# Antibody Fv edits against an HTH lysR-type domain-containing protein

The target was an HTH lysR-type domain-containing protein from Phyllobacteriaceae.

Target sequence: MDMIEAMKVAVAVARHNSFSSASRDLRLSAASVSRIVADLEADLGVRLFNRTTRQINLTDAGMEFVQKSTCLLEELDLMRSAVRERHDTPAASSTSPA

Starting Fv, numbered sequentially along each chain: VH: EVKLVESGGDLVKPGGSLKLSCAASGFTVSVYSMSWVRQTPDKRLEWVATIDVILGKIYYPDSVKGRFTISRDNAKNTLYLQIDSLKSEDTAIYFCARNVGGIAMDYWGQGTSVTVSS VL: DIVMTQSPATLSVTPGDRVSLSCRASQTVYTFLHWYQQKSHESPRLLIKFASTLVSGIPSRFSGSGSGSDFTLSINSVEPEDVGVYYCQNTLQWPVTFGGGTKLEIK

Co-folded model of the target and the binder:
Amino acid sequence: MDMIEAMKVAVAVARHNSFSSASRDLRLSAASVSRIVADLEADLGVRLFNRTTRQINLTDAGMEFVQKSTCLLEELDLMRSAVRERHDTPAASSTSPA
Amino acid sequence: EVKLVESGGDLVKPGGSLKLSCAASGFTVSVYSMSWVRQTPDKRLEWVATIDVILGKIYYPDSVKGRFTISRDNAKNTLYLQIDSLKSEDTAIYFCARNVGGIAMDYWGQGTSVTVSS
Amino acid sequence: DIVMTQSPATLSVTPGDRVSLSCRASQTVYTFLHWYQQKSHESPRLLIKFASTLVSGIPSRFSGSGSGSDFTLSINSVEPEDVGVYYCQNTLQWPVTFGGGTKLEIK
Repeated sequence: MDMIEAMKVAVAVARHNSFSSASRDLRLSAASVSRIVADLEADLGVRLFNRTTRQINLTDAGMEFVQKSTCLLEELDLMRSAVRERHDTPAASSTSPA
Repeated sequence: EVKLVESGGDLVKPGGSLKLSCAASGFTVSVYSMSWVRQTPDKRLEWVATIDVILGKIYYPDSVKGRFTISRDNAKNTLYLQIDSLKSEDTAIYFCARNVGGIAMDYWGQGTSVTVSS
Repeated sequence: DIVMTQSPATLSVTPGDRVSLSCRASQTVYTFLHWYQQKSHESPRLLIKFASTLVSGIPSRFSGSGSGSDFTLSINSVEPEDVGVYYCQNTLQWPVTFGGGTKLEIK
């Protein structure tokens, strides 16, 4: 299971309050979004979304997962950008060639 | 350190257009989700656009969708808001903001004033 | 859309008072609620994220509490520089929405 994809799917479902709207936003089928969420819940051993209501309701675990996933995805992007900036044109521009 | 400076606000007639700019320094604009929020004369805050880097998408509320376009120029480290088909209800101070924790906003510019009147 | 309702609209206090500002969401936002301060002639400033997490650099006299639909911003001992308008913000889902604000003033 691609955990980064699963985190993005969970965040999108929460933000759109809808599996179908999240699927359109991510350009995934509704079946794929449902499968990714179900696989994620199986991997974690907990439910993240209450599936018995007309509106999406986060469980306590779902709230925690979505909040932490949002923060982790943000930190991942910052880390990647920091690495690129430190090593951008590394040999020629600001210091002696290594 | 982190600084955001908006410009491009003006007095315009209904139906007109403006392009607002937000020059960023102290961080790379392409790495962060960025938003525009406006403050109307009654002091209410209304979110109007976000470029979200987490999901890689752009979002607008229904009130401005189709009329407003958020964009950025990474080479100039600048965020833009094109505002078309202006209405009197678009009169506001427009802030750009950097997002944190998804869509909370940890740094804001000083704002640029847009007035739409006949 | 999630409607955020803040009360009171205006709060007049004496320096040193403990104050509490209320924010209610029209449906649960869990902990996806943030607080901002806007001083006169300034832009908003993030104080508290995720209902209760104090932002780095914000004085410890500020605190946030609540979960679900009822939230409180507390100032343990108000100082004159705390004058301004305080806004809560929903970020659970689109559209993100702000409350109408509570104006804090010193008697």

All structures and binding effects here are a model's predictions, not measurements.

## The light-chain loops and CDR-H2

The first candidate, light Tyr30→Met/Phe50→Tyr, underperformed the starting design by a wide margin in silico. Met30 still packed against target Leu58 and Met63 but lacked tyrosine's hydrogen bond to the Leu58 backbone. Tyr50 left target Gln67 for Cys71 and Glu74, hydrogen-bonding to the latter. Backbone bonds from heavy Gly101 and light Trp94 also disappeared, suggesting a wider disturbance. The starting design remained the parent.

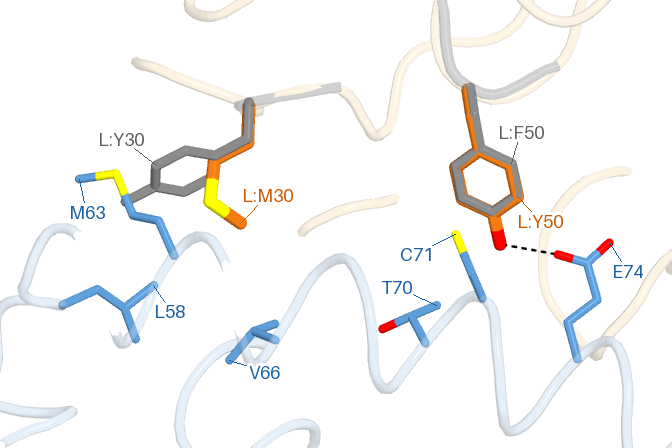
Light Tyr30→Met/Phe50→Tyr near target Leu58, Met63 and Glu74, with old side chains gray, new ones orange and target residues blue. Dashes in these pictures mark polar contacts in a single prediction; the text goes by what most predictions agree on, which may be fewer bonds.

Heavy Tyr59→Phe with light Leu92→Phe gave a large predicted loss. Without its hydroxyl, heavy Phe59 could not hydrogen-bond to target Asp25 and only grazed it. Light Phe92 gained packing on target Ala14 and Leu58, but neighboring Gln93 stopped packing on target Arg15. The added bulk apparently did not compensate for these losses.

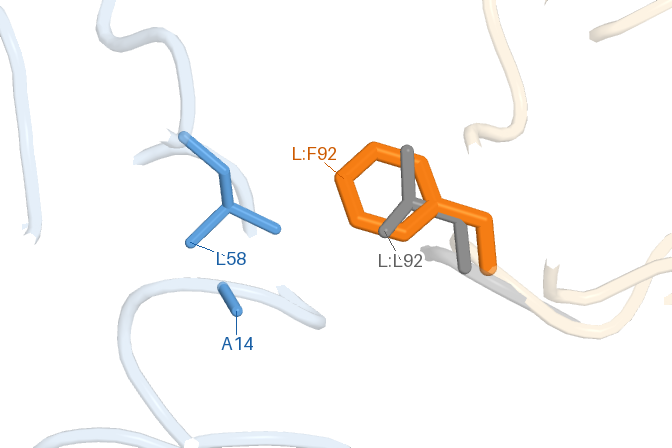
Light Leu92→Phe beside target Ala14 and Leu58.

Heavy Lys57→Arg/Gly101→Val was expected to reduce affinity. Arg57 added a salt bridge to target Asp25 but also pressed against the like-charged Arg27. Val101 kept the backbone bond to target Glu74 and gained packing on Cys71. Charge repulsion, or strain from replacing a flexible glycine, may have outweighed the new contacts.

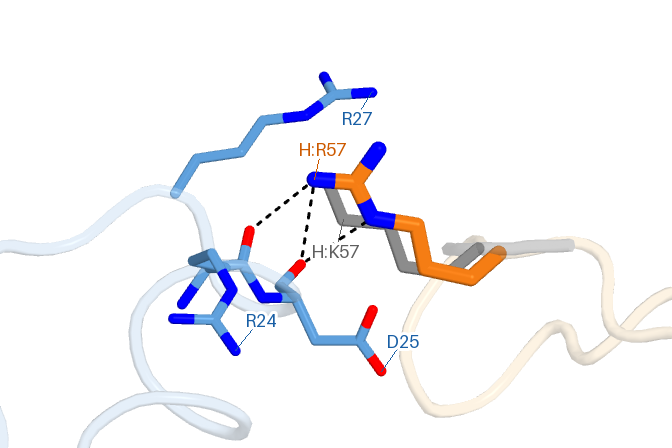
Heavy Lys57→Arg near target Arg24, Asp25 and Arg27.

Heavy Val53→Lys/Val100→Ile left predicted binding about level, and the parent was kept. Like the valines before them, Lys53 only brushed target Asp77 and Ile100 only brushed Glu74. Despite its complementary charge, the lysine formed no salt bridge.

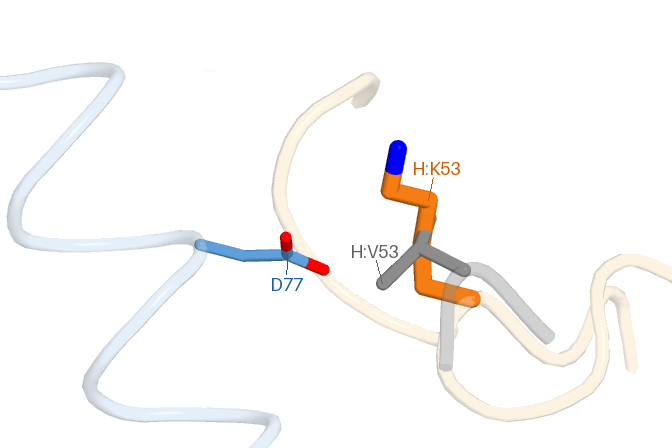
Heavy Val53→Lys near target Asp77.

With light Tyr30→Phe/Phe32→Asn, the Fv was less likely to bind, by the model. Phe30 kept its packing and reached target Thr59, but lost the bond to the Leu58 backbone. The smaller, polar Asn32 retained target Met63 while giving up Val66 and Gln67, so this helical surface probably suited a broad ring better.

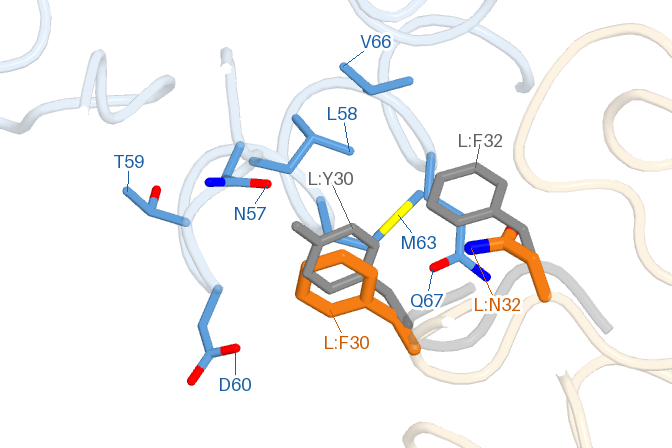
Light Tyr30→Phe/Phe32→Asn near target Leu58, Met63, Val66 and Gln67.

Light Phe32→Gln/Trp94→Gln was predicted to diminish binding sharply. The model could not place this candidate reliably, so its contacts were unknown. In the parent, Phe32 covered target Met63, Val66 and Gln67, while Trp94 lay against Arg15 and bonded to its backbone. Removing both rings plausibly cost too much packing.

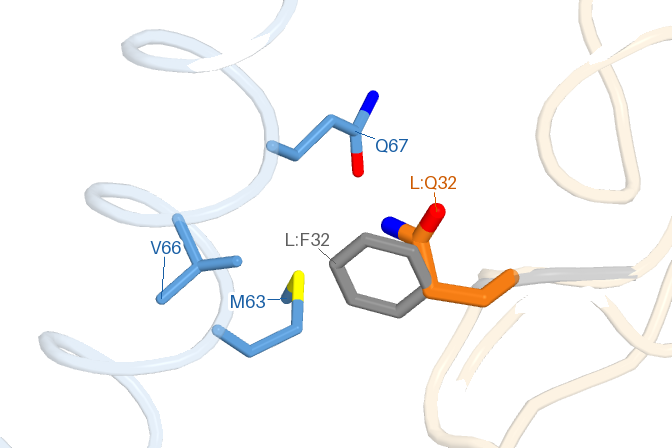
Light Phe32→Gln, laid onto the parent's pose near target Met63, Val66 and Gln67.

## CDR-H3 and the surrounding loops

Heavy Lys57→Met/Asn99→Ser underperformed the parent in silico. Met57 still packed on target Asp25, shedding both the hydrogen bond to its backbone and the charge conflict with Arg27. Ser99 faintly contacted target Glu74, whereas asparagine had no steady partner. These mixed changes did not clearly explain the result.

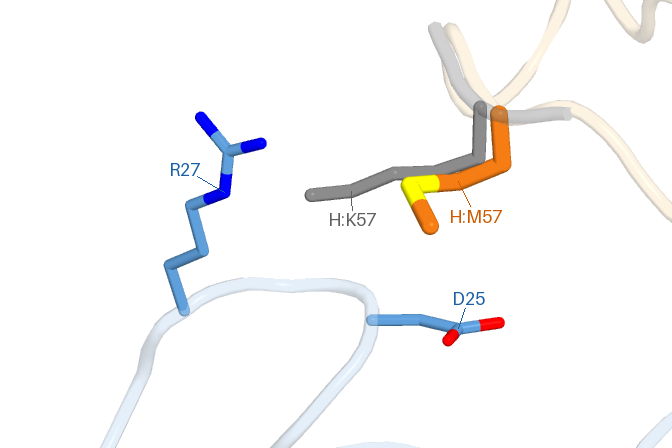
Heavy Lys57→Met near target Asp25 and Arg27.

For heavy Val100→Ile/Gly102→Asp, the predicted loss was large, although light Tyr30 gained contacts with target Asn57. Ile100 again just skimmed target Glu74. Gly102 had sat near target Arg15, Thr70 and Glu74, and Asp102 lost touch with the glutamate without forming a salt bridge to the arginine. Since Ile100 had appeared in a neutral pair, suspicion fell on placing an acid near Glu74.

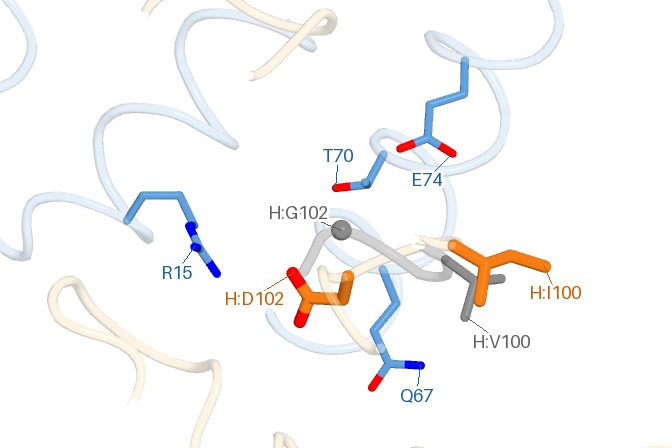
Heavy Val100→Ile/Gly102→Asp near target Arg15, Thr70 and Glu74.

Heavy Val100→Ile with light Val55→Glu was expected to reduce affinity. Ile100 remained marginal to target Glu74, and light position 55 had no stable target contact before or after. The contacts offered no explanation.

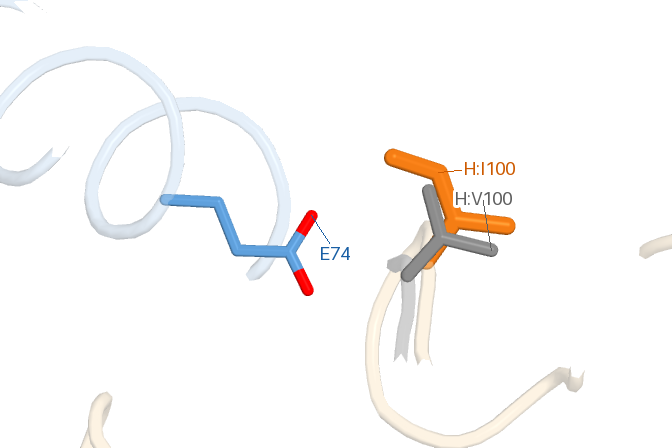
Heavy Val100→Ile near target Glu74.

Heavy Thr28→Phe with light Tyr30→Leu made binding far less likely, by the model, and yielded no dependable pose. Each edit removed a hydroxyl that had hydrogen-bonded in the parent, Thr28's to target Glu85 and Tyr30's to the Leu58 backbone. Either loss could have mattered.

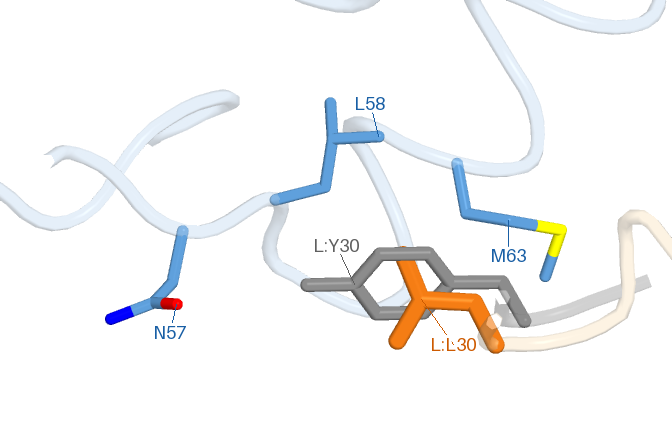
Light Tyr30→Leu near target Asn57, Leu58 and Met63.

Heavy Val100→Thr/Ile103→Leu outperformed the parent in silico. Thr100, like valine, scarcely met target Glu74. Leu103 packed against target Arg15, whereas isoleucine had made no lasting contact. Leucine branches farther from the backbone, which may have helped it reach the arginine, although the threonine's share was not isolated. Both edits were carried forward in the new parent.

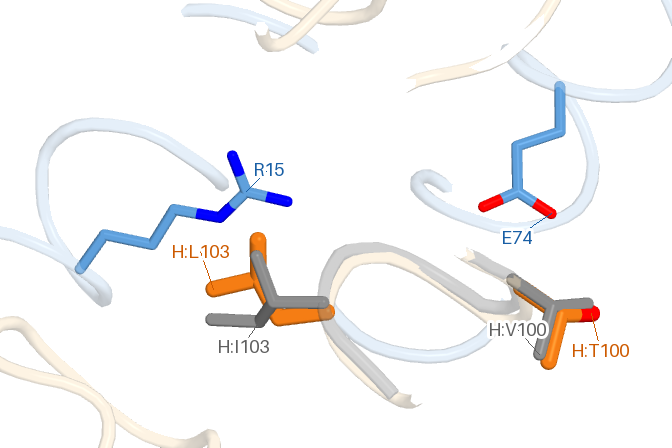
Heavy Val100→Thr/Ile103→Leu near target Arg15 and Glu74.

## Across the heavy and light contact surfaces

Heavy Tyr32→Leu with light Tyr30→Pro was predicted to diminish binding greatly. Heavy Leu32 kept target Leu78 and added Glu74. Light Pro30, however, held only target Met63, losing both packing and the hydrogen bond at Leu58, and adjacent Thr31 slipped off Met63. The damage probably centered on CDR-L1.

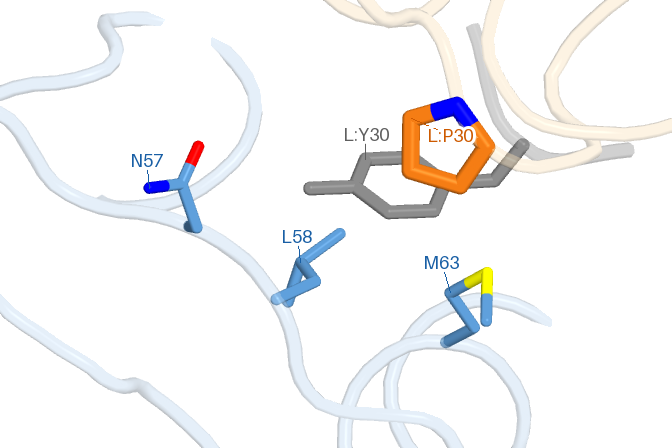
Light Tyr30→Pro near target Asn57, Leu58 and Met63.

Heavy Val53→Arg/Lys57→Gly was expected to enhance affinity. Arg53 formed the salt bridge with target Asp77 that lysine had not, perhaps through its longer reach and broader charged group. Gly57 gave up the contacts with target Asp25 but removed a positive charge near Arg27, and heavy Leu55 gained packing on target Val11. Neither edit was tested alone, and both passed into the new parent.

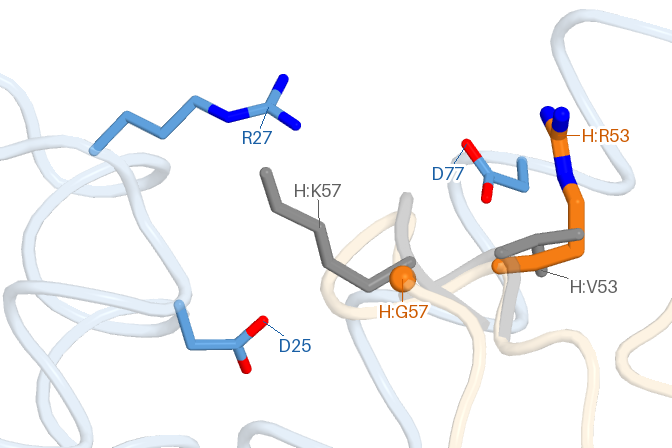
Heavy Val53→Arg/Lys57→Gly near target Asp25, Arg27 and Asp77.

Heavy Leu103→Pro with light Phe32→Tyr produced a large predicted loss. Light Tyr32 kept target Val66 and Gln67, added packing on Met63, and hydrogen-bonded to the backbone of Met63 and Gln67. Heavy Pro103 nearly lost target Arg15 and may have distorted CDR-H3. Proline was the likelier cause, though the tyrosine could not be cleared.

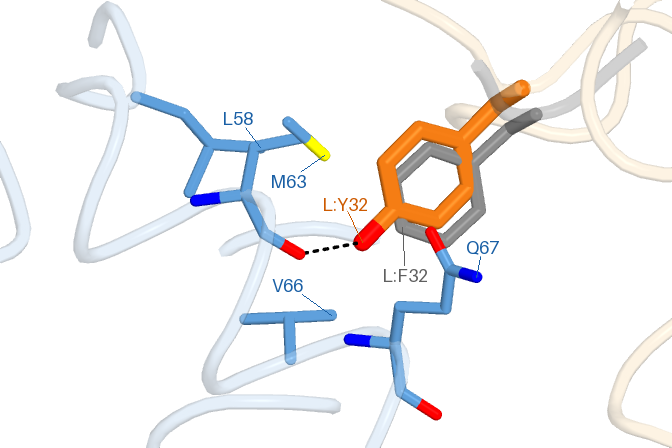
Light Phe32→Tyr near target Leu58, Met63, Val66 and Gln67.

Heavy Asn99→Leu with light Thr53→Glu made no appreciable difference in silico, so the parent stayed. Leu99 gained only a glancing contact with target Glu74, and light position 53 stayed uninvolved. Nearby changes may have canceled out: heavy Gly101 gained a backbone bond to target Arg15, while Gly102 lost one to Glu74. Heavy Ile54 also left target Thr70, and Arg53 neared the like-charged target Arg84.

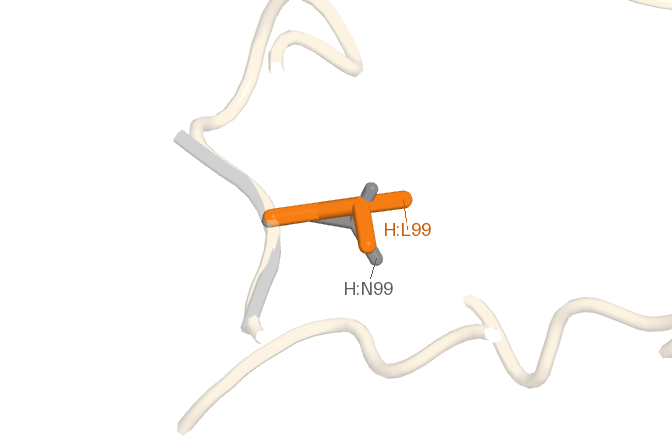
Heavy Asn99→Leu, with no target residue close enough to be drawn.

## The whole interface

The best design carried heavy Val53→Arg/Lys57→Gly/Val100→Thr/Ile103→Leu and the original light chain. It outperformed the start in silico, with a confidently modelled interface.

Final Fv: VH: EVKLVESGGDLVKPGGSLKLSCAASGFTVSVYSMSWVRQTPDKRLEWVATIDRILGGIYYPDSVKGRFTISRDNAKNTLYLQIDSLKSEDTAIYFCARNTGGLAMDYWGQGTSVTVSS VL: DIVMTQSPATLSVTPGDRVSLSCRASQTVYTFLHWYQQKSHESPRLLIKFASTLVSGIPSRFSGSGSGSDFTLSINSVEPEDVGVYYCQNTLQWPVTFGGGTKLEIK

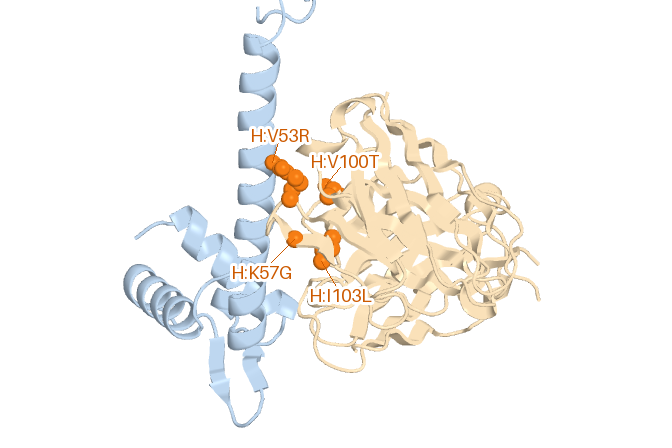
The final complex, with the target pale blue, the binder pale orange and side chains that differ from the start as orange spheres.

The predictions favored surrounding target Arg15 with an acid, heavy Asp52, and packing from heavy Leu103 and light Trp94. Along the helix bearing target Glu74, they favored glycines at heavy 101 and 102 bonding through their backbones, arginine at heavy 53 for Asp77, and Thr28's hydroxyl for Glu85. Heavy Val31, Tyr32, Ile54 and Leu55 supplied hydrophobic packing.

Elsewhere the model preferred the original aromatics: light Tyr30 for the target Leu58 backbone, light Phe32 and Phe50 around Gln67, and heavy Tyr59 for Asp25. Every candidate replacing one of these underperformed.

Because edits came in pairs, the cautions remained inferences. The predictions argued against removing those hydroxyls or rings, putting proline at light 30 or heavy 103, placing an acid at heavy 102, or crowding target Arg27 with positive charge.